# Antibody substitutions against a DNA ligase BRCT domain

The target is the BRCT domain of DNA ligase from Coprothermobacter proteolyticus.

Target sequence: SIEGPLKGLTFVFTGTLTSMSRGDAAKLVQSLGGKVASSVSKNVDYVVVGEDPGSKLDKAQKLGLTIIDEEAFLKMVKREHNG

Starting antibody Fv, numbered sequentially along each chain: VH: EVQLVQSGAEVKKPGESLKISCKGSGYIDFLPNIGWVRQMPGKGLEWMGIIFAYNSDTSYSPSFQGQVTISADKSITTAYLQWSSLKASDTAMYYCARPGKGATYDYWGQGTLVTVSS VL: DIVMTQTPLSSPVTLGQPASISCRSSQSLVDSDGYTFLSWLQQRPGQPPRLLIYDVSNRASGVPDRFSGSGAGTDFTLKISRVEAEDVGVYYCMQTLQFPWTFGGGTKVEIK

The two are predicted to dock like this:
């Protein structure tokens, strides 16, 4: 596994991000030691919601998972990446 | 580190309004989903409801629907629990909490004691 | 609403001896993906609740291995293998499968 400030954390993306592609976002999370999942499960730590999210958002809400928007994700990644 | 810091204890009379707060702090400066839990003196835990801060959607326990208002202000990373008219039966400790591992409350605030007496 | 029923209500235990707490849900806590949404909380006197166990059996960070959880479907158990003085408090099971999320009534663990 990759060491980093996001080690042990699993992310799922839903909808379209405005600042970067979801592929680039996944690479960024992975470079900081995190994992990216393709589907929502209770083992997901953060669901990052972009524009026009699909069914993943509904499932995340029903499961009570931590849901953050793109702005919050970028602040988290900038703090961990820069600091 | 992530912390949930709640506003201080309150002593109120029946009929008065009240708004208590729960502020997220630490190196993560965003407001996630925040749940509220009541604990009446000497009693167990009661889930009151949750707010999804990203869009301000709420879900209330039926026992609390219409009795309290849960709200949030993302710009200051703060969630709120509010009564328009307190009753003596609202005397309790109130906790805020956020999800963590296992889609369950991993992080808890220190509690806000609300005392409502004539 | 999913009703969570805990037994016993009070568990006085001699230091160093085991304690066992039962929790039963009114319906299965297993979702369509096979995950079970049962957790256990500890509340020491004068403190907020603290997560002990999530997903039936996974210890949260910093929780000693004398705490273990088990169970399936609707019947769950929290065990403390050797009770220490710091384990005094009230233990709650909690389901997070569906809103409203609900707690068990609590089990007080105390030293006799």
């Amino acid at each position: 596994s990759i060491e980093g400030p996001l080690k042990g954390l699993t992310f799922v993306f839903t909808g379209t991000l405005t600042s970067m592609s979801r592929g680039d976002a996944a690479k960024l999370v992975q470079s900081l030691g995190g994992k990216v999942a393709s589907s929502v499960s209770k083992n997901v730590d953060y669901v990052v919601v972009g524009e026009d999210p699909g069914s993943k958002l509904d499932k995340a809400q029903k499961l009570g998972l931590t849901i953050i928007d793109e702005e919050a994700f970028l602040k988290m990644v900038k703090r961990e990446h820069n600091g | 580190e992530v912390q949930l810091v709640q506003s201080g204890a309150e002593v109120k009379k029946p009929g008065e309004s009240l708004k208590i707060s729960c502020k997220g702090s630490g190196y993560i400066d965003f407001l996630p989903n925040i749940g509220w839990v009541r604990q009446m003196p000497g009693k167990g835990l009661e889930w009151m409801g949750i707010i999804f801060a990203y869009n301000s959607d709420t879900s209330y326990s039926p026992s609390f629907q219409g009795q309290v208002t849960i709200s949030a202000d993302k710009s200051i990373t703060t969630a709120y629990l509010q009564w328009s008219s307190l009753k003596a039966s609202d005397t309790a400790m109130y906790y805020c909490a956020r999800p963590g591992k296992g889609a369950t409350y991993d992080y808890w605030g220190q509690g806000t004691l609300v005392t409502v007496s004539s | 609403d999913i009703v969570m029923t805990q037994t016993p209500l009070s568990s006085p235990v001699t230091l160093g001896q085991p304690a066992s707490i039962s929790c039963r849900s009114s319906q299965s806590l297993v979702d369509s993906d096979g995950y079970t949404f049962l957790s256990w909380l500890q509340q020491r006197p004068g403190q907020p609740p603290r997560l002990l166990i999530y997903d039936v059996s996974n210890r949260a960070s910093g929780v000693p291995d004398r705490f273990s959880g088990s169970g399936a479907g609707t019947d769950f158990t929290l065990k403390i293998s050797r009770v220490e003085a710091e384990d005094v408090g009230v233990y709650y099971c909690m389901q997070t499968l569906q809103f409203p999320w609900t707690f068990g009534g609590g089990t007080k663990v105390e030293i006799k």

All structures and binding outcomes here are computed predictions, not measurements.

## The first two heavy-chain loops and light-chain CDR-L1

Problem: Heavy-chain Ile28 only grazes target Tyr46 and Arg79. What does I28G do to the starting design?

Solution: The variant is expected to be a weaker binder. It has no reliable pose, and such slight contacts do not explain the loss.

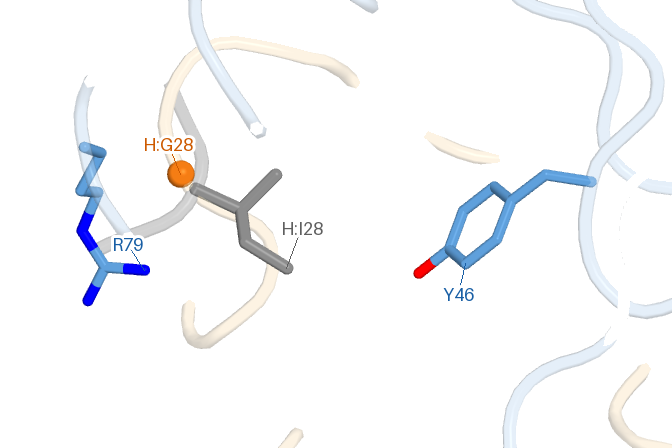
Heavy-chain I28G, with the old residue in gray, the new in orange, and target Tyr46 and Arg79 in blue. Throughout, dashed lines are the polar contacts of just the one model drawn; the discussion ignores those that don't recur across predictions.

Problem: Heavy-chain Tyr54 rests on target Val49, Leu57 and Ile67 and hydrogen-bonds to Gln61. Light-chain Tyr35 lies against target Ser41 and Lys42. How do Y54S and Y35W fare together?

Solution: The pair ranks worse and cannot be placed with confidence. Serine probably gives up hydrophobic contact, though the bulkier tryptophan could also be responsible.

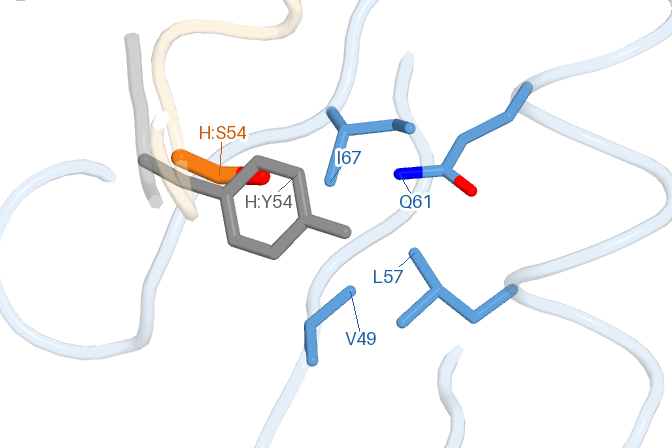
Heavy-chain Y54S with target Val49, Leu57, Gln61 and Ile67.

Problem: What if heavy-chain Ile28, at the edge of target Tyr46 and Arg79, takes a negative charge through I28D?

Solution: The result is a predicted loss, with an uncertain pose. Since glycine also ranks worse, isoleucine may support the loop's shape in this setting.

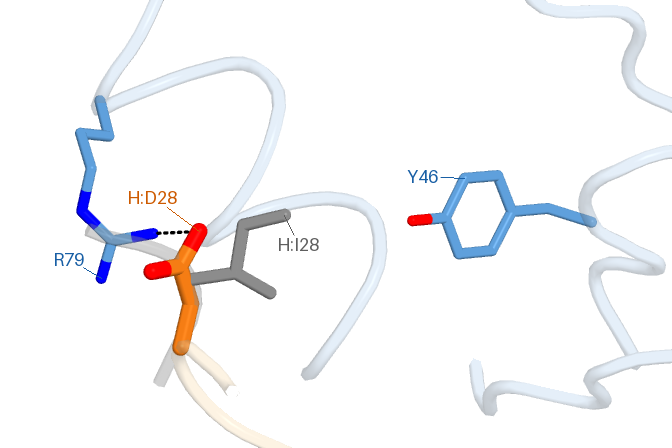
Heavy-chain I28D near target Tyr46 and Arg79.

## CDR-H3 and the first loop of each chain

Problem: Heavy-chain Ala103 scarcely reaches target Lys42, Leu63 and Leu65. What follows from A103T?

Solution: A large predicted gain makes this the working design. Threonine settles against target Leu65, suggesting that its branched side chain fills space alanine leaves open. Elsewhere, heavy-chain Phe52 now meets target Gly64, and light-chain Tyr35 meets target Asn43.

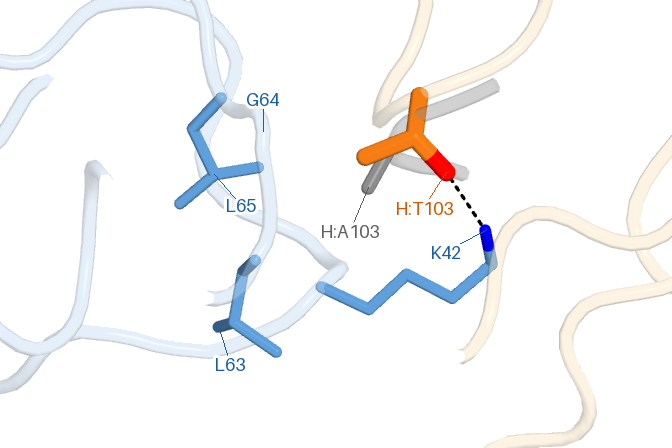
Heavy-chain A103T with target Lys42, Leu63, Gly64 and Leu65.

Problem: Heavy-chain Asp29 touches target Lys75 and forms a salt bridge with Arg79. Light-chain Phe37 contacts target Lys42 and Leu63. How does D29Q with F37K compare?

Solution: It is far inferior by the score, and no dependable pose emerges. Glutamine lacks the charge for the salt bridge, while the new lysine may repel target Lys42. Either could account for the drop.

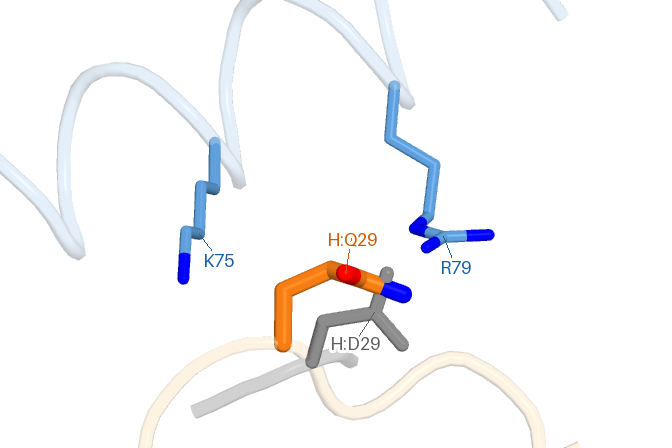
Heavy-chain D29Q laid onto the earlier design's pose, with target Lys75 and Arg79.

Problem: Light-chain Tyr35 covers target Ser41, Lys42 and Asn43, hydrogen-bonding to the last. What is the effect of Y35I?

Solution: The variant is expected to be a much weaker binder. Isoleucine keeps no consistent contact with the target, so this polar loop seems to suit a flat ring with a polar group better.

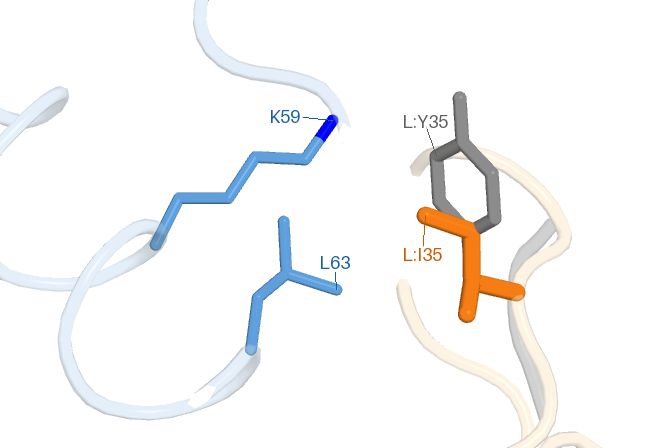
Light-chain Y35I, with the old binder laid onto the new pose beside target Lys59 and Leu63.

Problem: Heavy-chain Ile28 brushes target Tyr46. Heavy-chain Lys101 forms a salt bridge with target Asp45 and a hydrogen bond to the Gly8 backbone. What comes of combining I28G and K101H?

Solution: The variant ranks better, and both substitutions join the working design. Gly28 lightly touches target Lys75, Met76 and Arg79, His101 just reaches target Asp45, and heavy-chain Tyr27 loses its contacts with target Arg79. These changes do not explain the gain. I28G alone ranks worse in the starting design, but its contribution here is unknown.

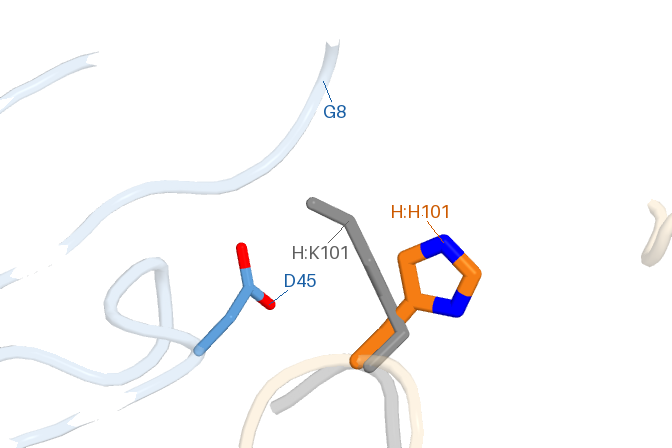
Heavy-chain K101H with target Gly8 and Asp45.

## Around target Gln61, Gly64 and Lys42

Problem: Heavy-chain Asp57 hydrogen-bonds to target Gln61. What happens when D57E lengthens the side chain?

Solution: It ranks worse. Glutamate keeps the bond, but its neighbors rearrange: heavy-chain Tyr54 loses its bond to target Gln61 and touches Asp69, while heavy-chain Asn55 gains a bond to target Gln61. The extra length plausibly disturbs this polar network.

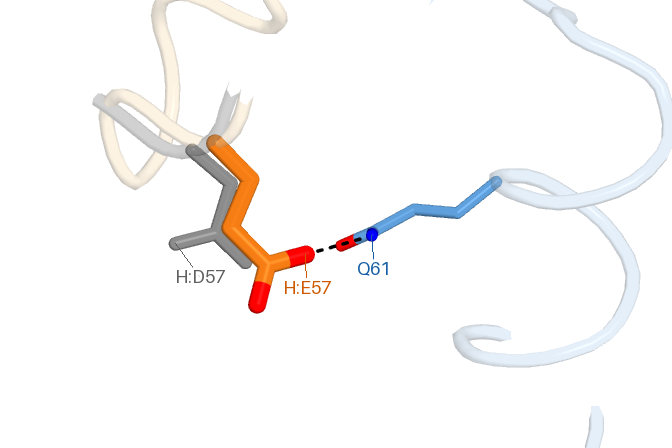
Heavy-chain D57E beside target Gln61.

Problem: Heavy-chain Asn33 touches target Thr66 and hydrogen-bonds to the backbone of Gly64, Leu65 and Ile67. Light-chain Trp101 lies over target Gly64. Where does N33I with W101I rank?

Solution: It ranks far worse, without a trustworthy pose. An isoleucine side chain offers neither asparagine's hydrogen bonds nor tryptophan's broad face, so both substitutions may contribute.

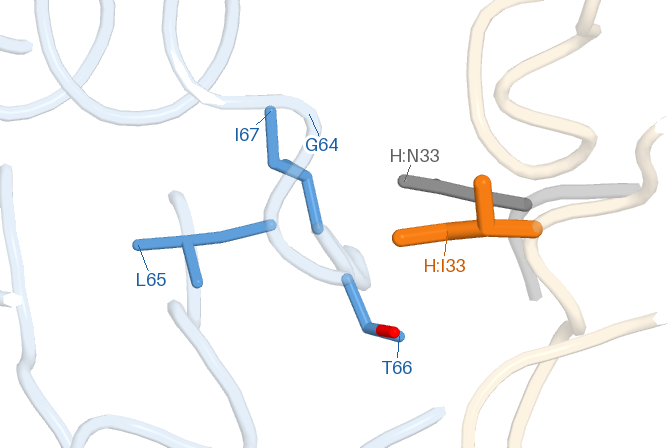
Heavy-chain N33I laid onto the earlier design's pose, with target Gly64, Leu65, Thr66 and Ile67.

Problem: Heavy-chain Thr104 grazes target Lys42, while light-chain Tyr35 spans target Ser41 to Asn43. What do T104E and Y35H do together?

Solution: The ranking is essentially unchanged, and the working design stays. Glu104 forms a salt bridge with target Lys42, the only residue His35 still rests against. The new charge pair may offset the smaller ring's reduced coverage.

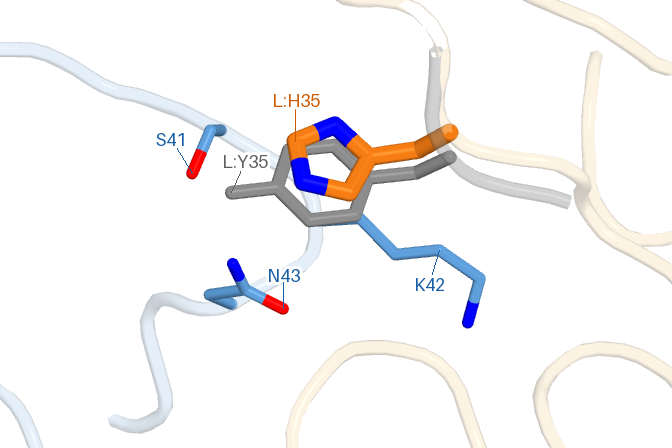
Light-chain Y35H with target Ser41, Lys42 and Asn43.

Problem: Heavy-chain Phe52 sits against target Gln61, Gly64 and Ile67, and light-chain Phe37 against target Lys42. How does F52W with F37T fare?

Solution: The pair is superior by the score and is carried forward. Both positions keep those contacts, and Trp52 adds a hydrogen bond to the target Leu65 backbone. Heavy-chain Asn33 loses its bond to target Gly64, and heavy-chain Tyr54 leaves target Leu57. Tryptophan's ring NH offers a plausible reason for the gain, but neither substitution is tested alone.

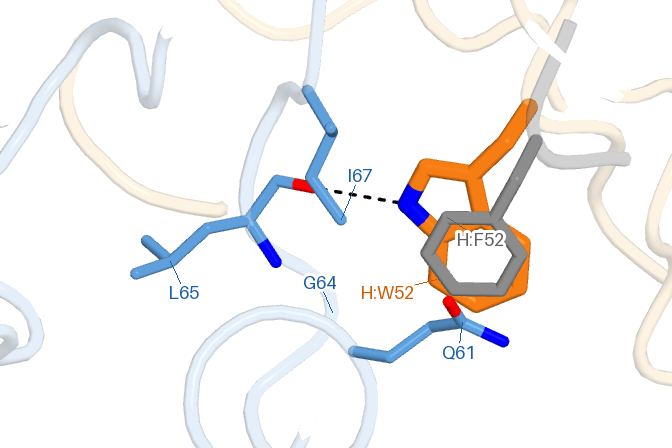
Heavy-chain F52W with target Gln61, Gly64, Leu65 and Ile67.

Problem: Light-chain Asp31 makes slight contact with target Lys42, and light-chain Trp101 covers target Gly64. What results from D31N with W101P?

Solution: This is a predicted loss. Asn31 rests against target Lys42, but Pro101 has no lasting contact. Heavy-chain Trp52 loses its contact with target Gly64 and its bond to Leu65, and light-chain Asp33 loses its salt bridge to target Lys59. Removing the large ring may loosen the surrounding site, although D31N could share the blame.

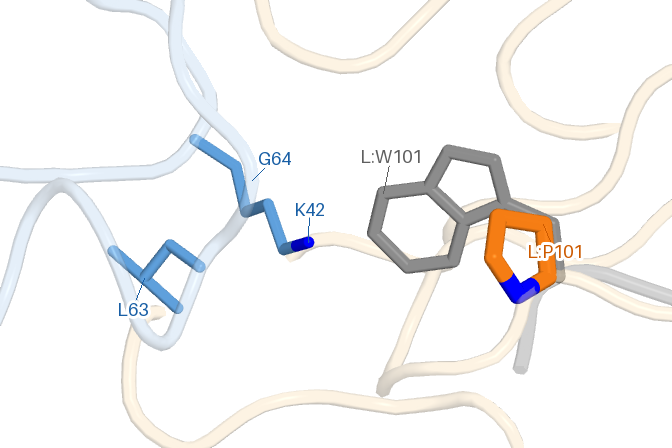
Light-chain W101P with target Lys42, Leu63 and Gly64.

## Across CDR-H1, CDR-L1 and CDR-H3

Problem: Heavy-chain Tyr27 touches target Met76 and Asn82 and hydrogen-bonds to the Met76 backbone. Heavy-chain Pro32 meets target Thr66. What is the effect of Y27E with P32G?

Solution: The variant ranks about level and is not kept. Glu27 sits near the similarly charged target Glu80, Gly32 skims target Thr66 to Ile68, and heavy-chain Tyr54 regains target Leu57. That contact may compensate, or these positions may matter little.

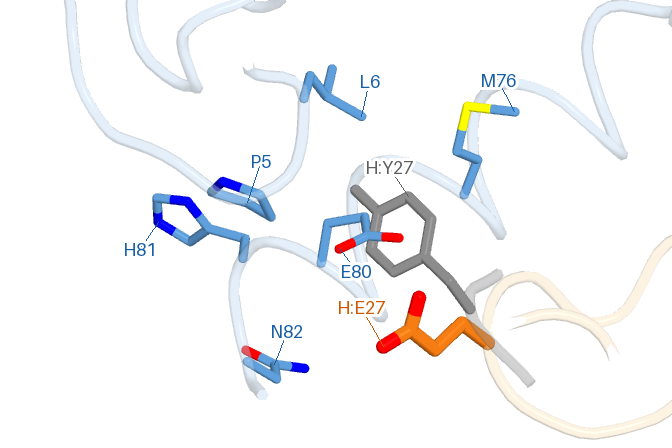
Heavy-chain Y27E with target residues including Met76, Glu80 and Asn82.

Problem: Light-chain Tyr35 lies along target Ser41 to Asn43, and light-chain Thr37 touches target Lys42. What happens when Y35I accompanies T37F?

Solution: The variant is expected to be a weaker binder. Phe37 still meets target Lys42, but Ile35 only brushes target Asn43. Given the result for Y35I alone, losing tyrosine is the likelier cause.

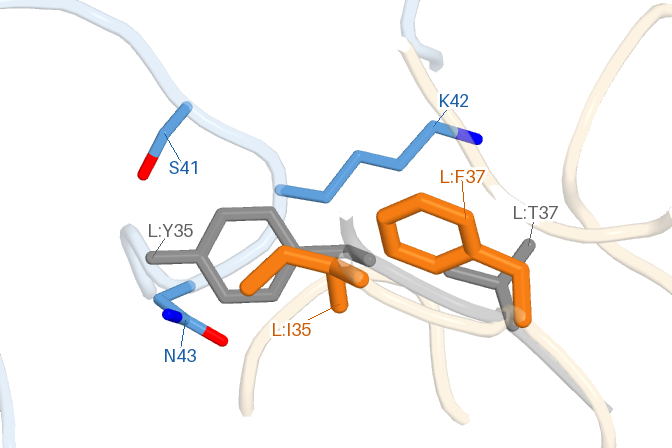
Light-chain Y35I and T37F with target Ser41, Lys42 and Asn43.

Problem: Heavy-chain Pro32 contacts target Thr66, and heavy-chain Thr103 fits against target Gly64 and Leu65. How do P32L and T103D fare?

Solution: They bring a large predicted loss. Leu32 keeps its contact, while Asp103 trades threonine's partners for a salt bridge with target Lys42. Heavy-chain His101 gains target Leu9, but heavy-chain Phe30 leaves target Tyr46 and Ile68, and heavy-chain Arg98 loses its hydrogen bond to target Tyr46. The charge may draw CDR-H3 out of place, or replacing proline may reshape CDR-H1.

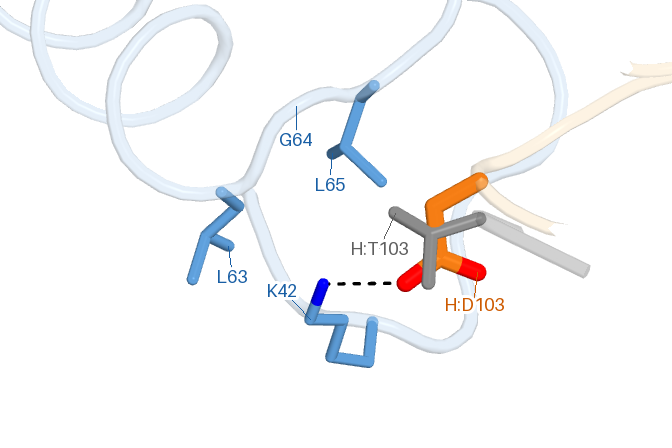
Heavy-chain T103D with target Lys42, Leu63, Gly64 and Leu65.

## The whole interface

The best design carries heavy-chain I28G, F52W, K101H and A103T with light-chain F37T. It ranks far better than the start, and its interface is predicted with confidence.

Final sequence: VH: EVQLVQSGAEVKKPGESLKISCKGSGYGDFLPNIGWVRQMPGKGLEWMGIIWAYNSDTSYSPSFQGQVTISADKSITTAYLQWSSLKASDTAMYYCARPGHGTTYDYWGQGTLVTVSS VL: DIVMTQTPLSSPVTLGQPASISCRSSQSLVDSDGYTTLSWLQQRPGQPPRLLIYDVSNRASGVPDRFSGSGAGTDFTLKISRVEAEDVGVYYCMQTLQFPWTFGGGTKVEIK

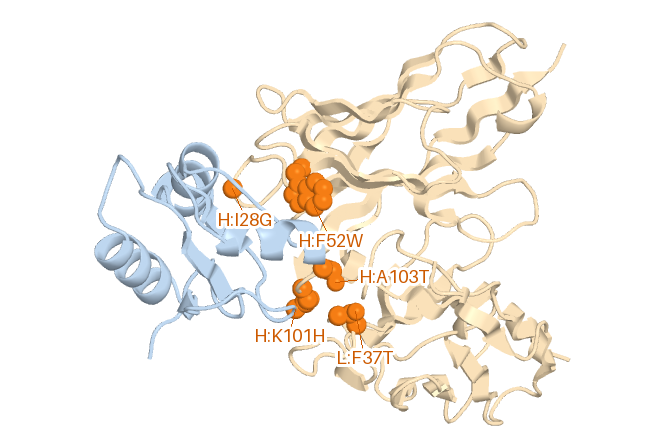
The final complex, with the target pale blue, the binder pale orange and side chains that differ from the start as orange spheres.

The predictions favor close, uncharged contact around target Gly64 and Leu65. Threonine at heavy-chain 103 has the clearest support. Tryptophans at heavy-chain 52 and light-chain 101 also appear to suit this stretch, though that evidence comes from paired substitutions. At light-chain 35, they favor a polar aromatic such as tyrosine against target Ser41 to Asn43.

In the modelled complex, heavy-chain Phe30 covers target Tyr46, Ile68, Ala72 and Met76, and heavy-chain Tyr54 covers target Val49 and Ile67. The short heavy-chain Asp57 bonds to target Gln61. Salt bridges join heavy-chain Lys74 to target Asp69 and light-chain Asp33 to target Lys59, though neither position is varied.

The predictions argue against isoleucine at light-chain 35 and glutamate at heavy-chain 57. More tentatively, they discourage shrinking heavy-chain Tyr54 or light-chain Trp101, making heavy-chain Asn33 hydrophobic, placing lysine beside target Lys42, or trading the fit of heavy-chain Thr103 for a salt bridge.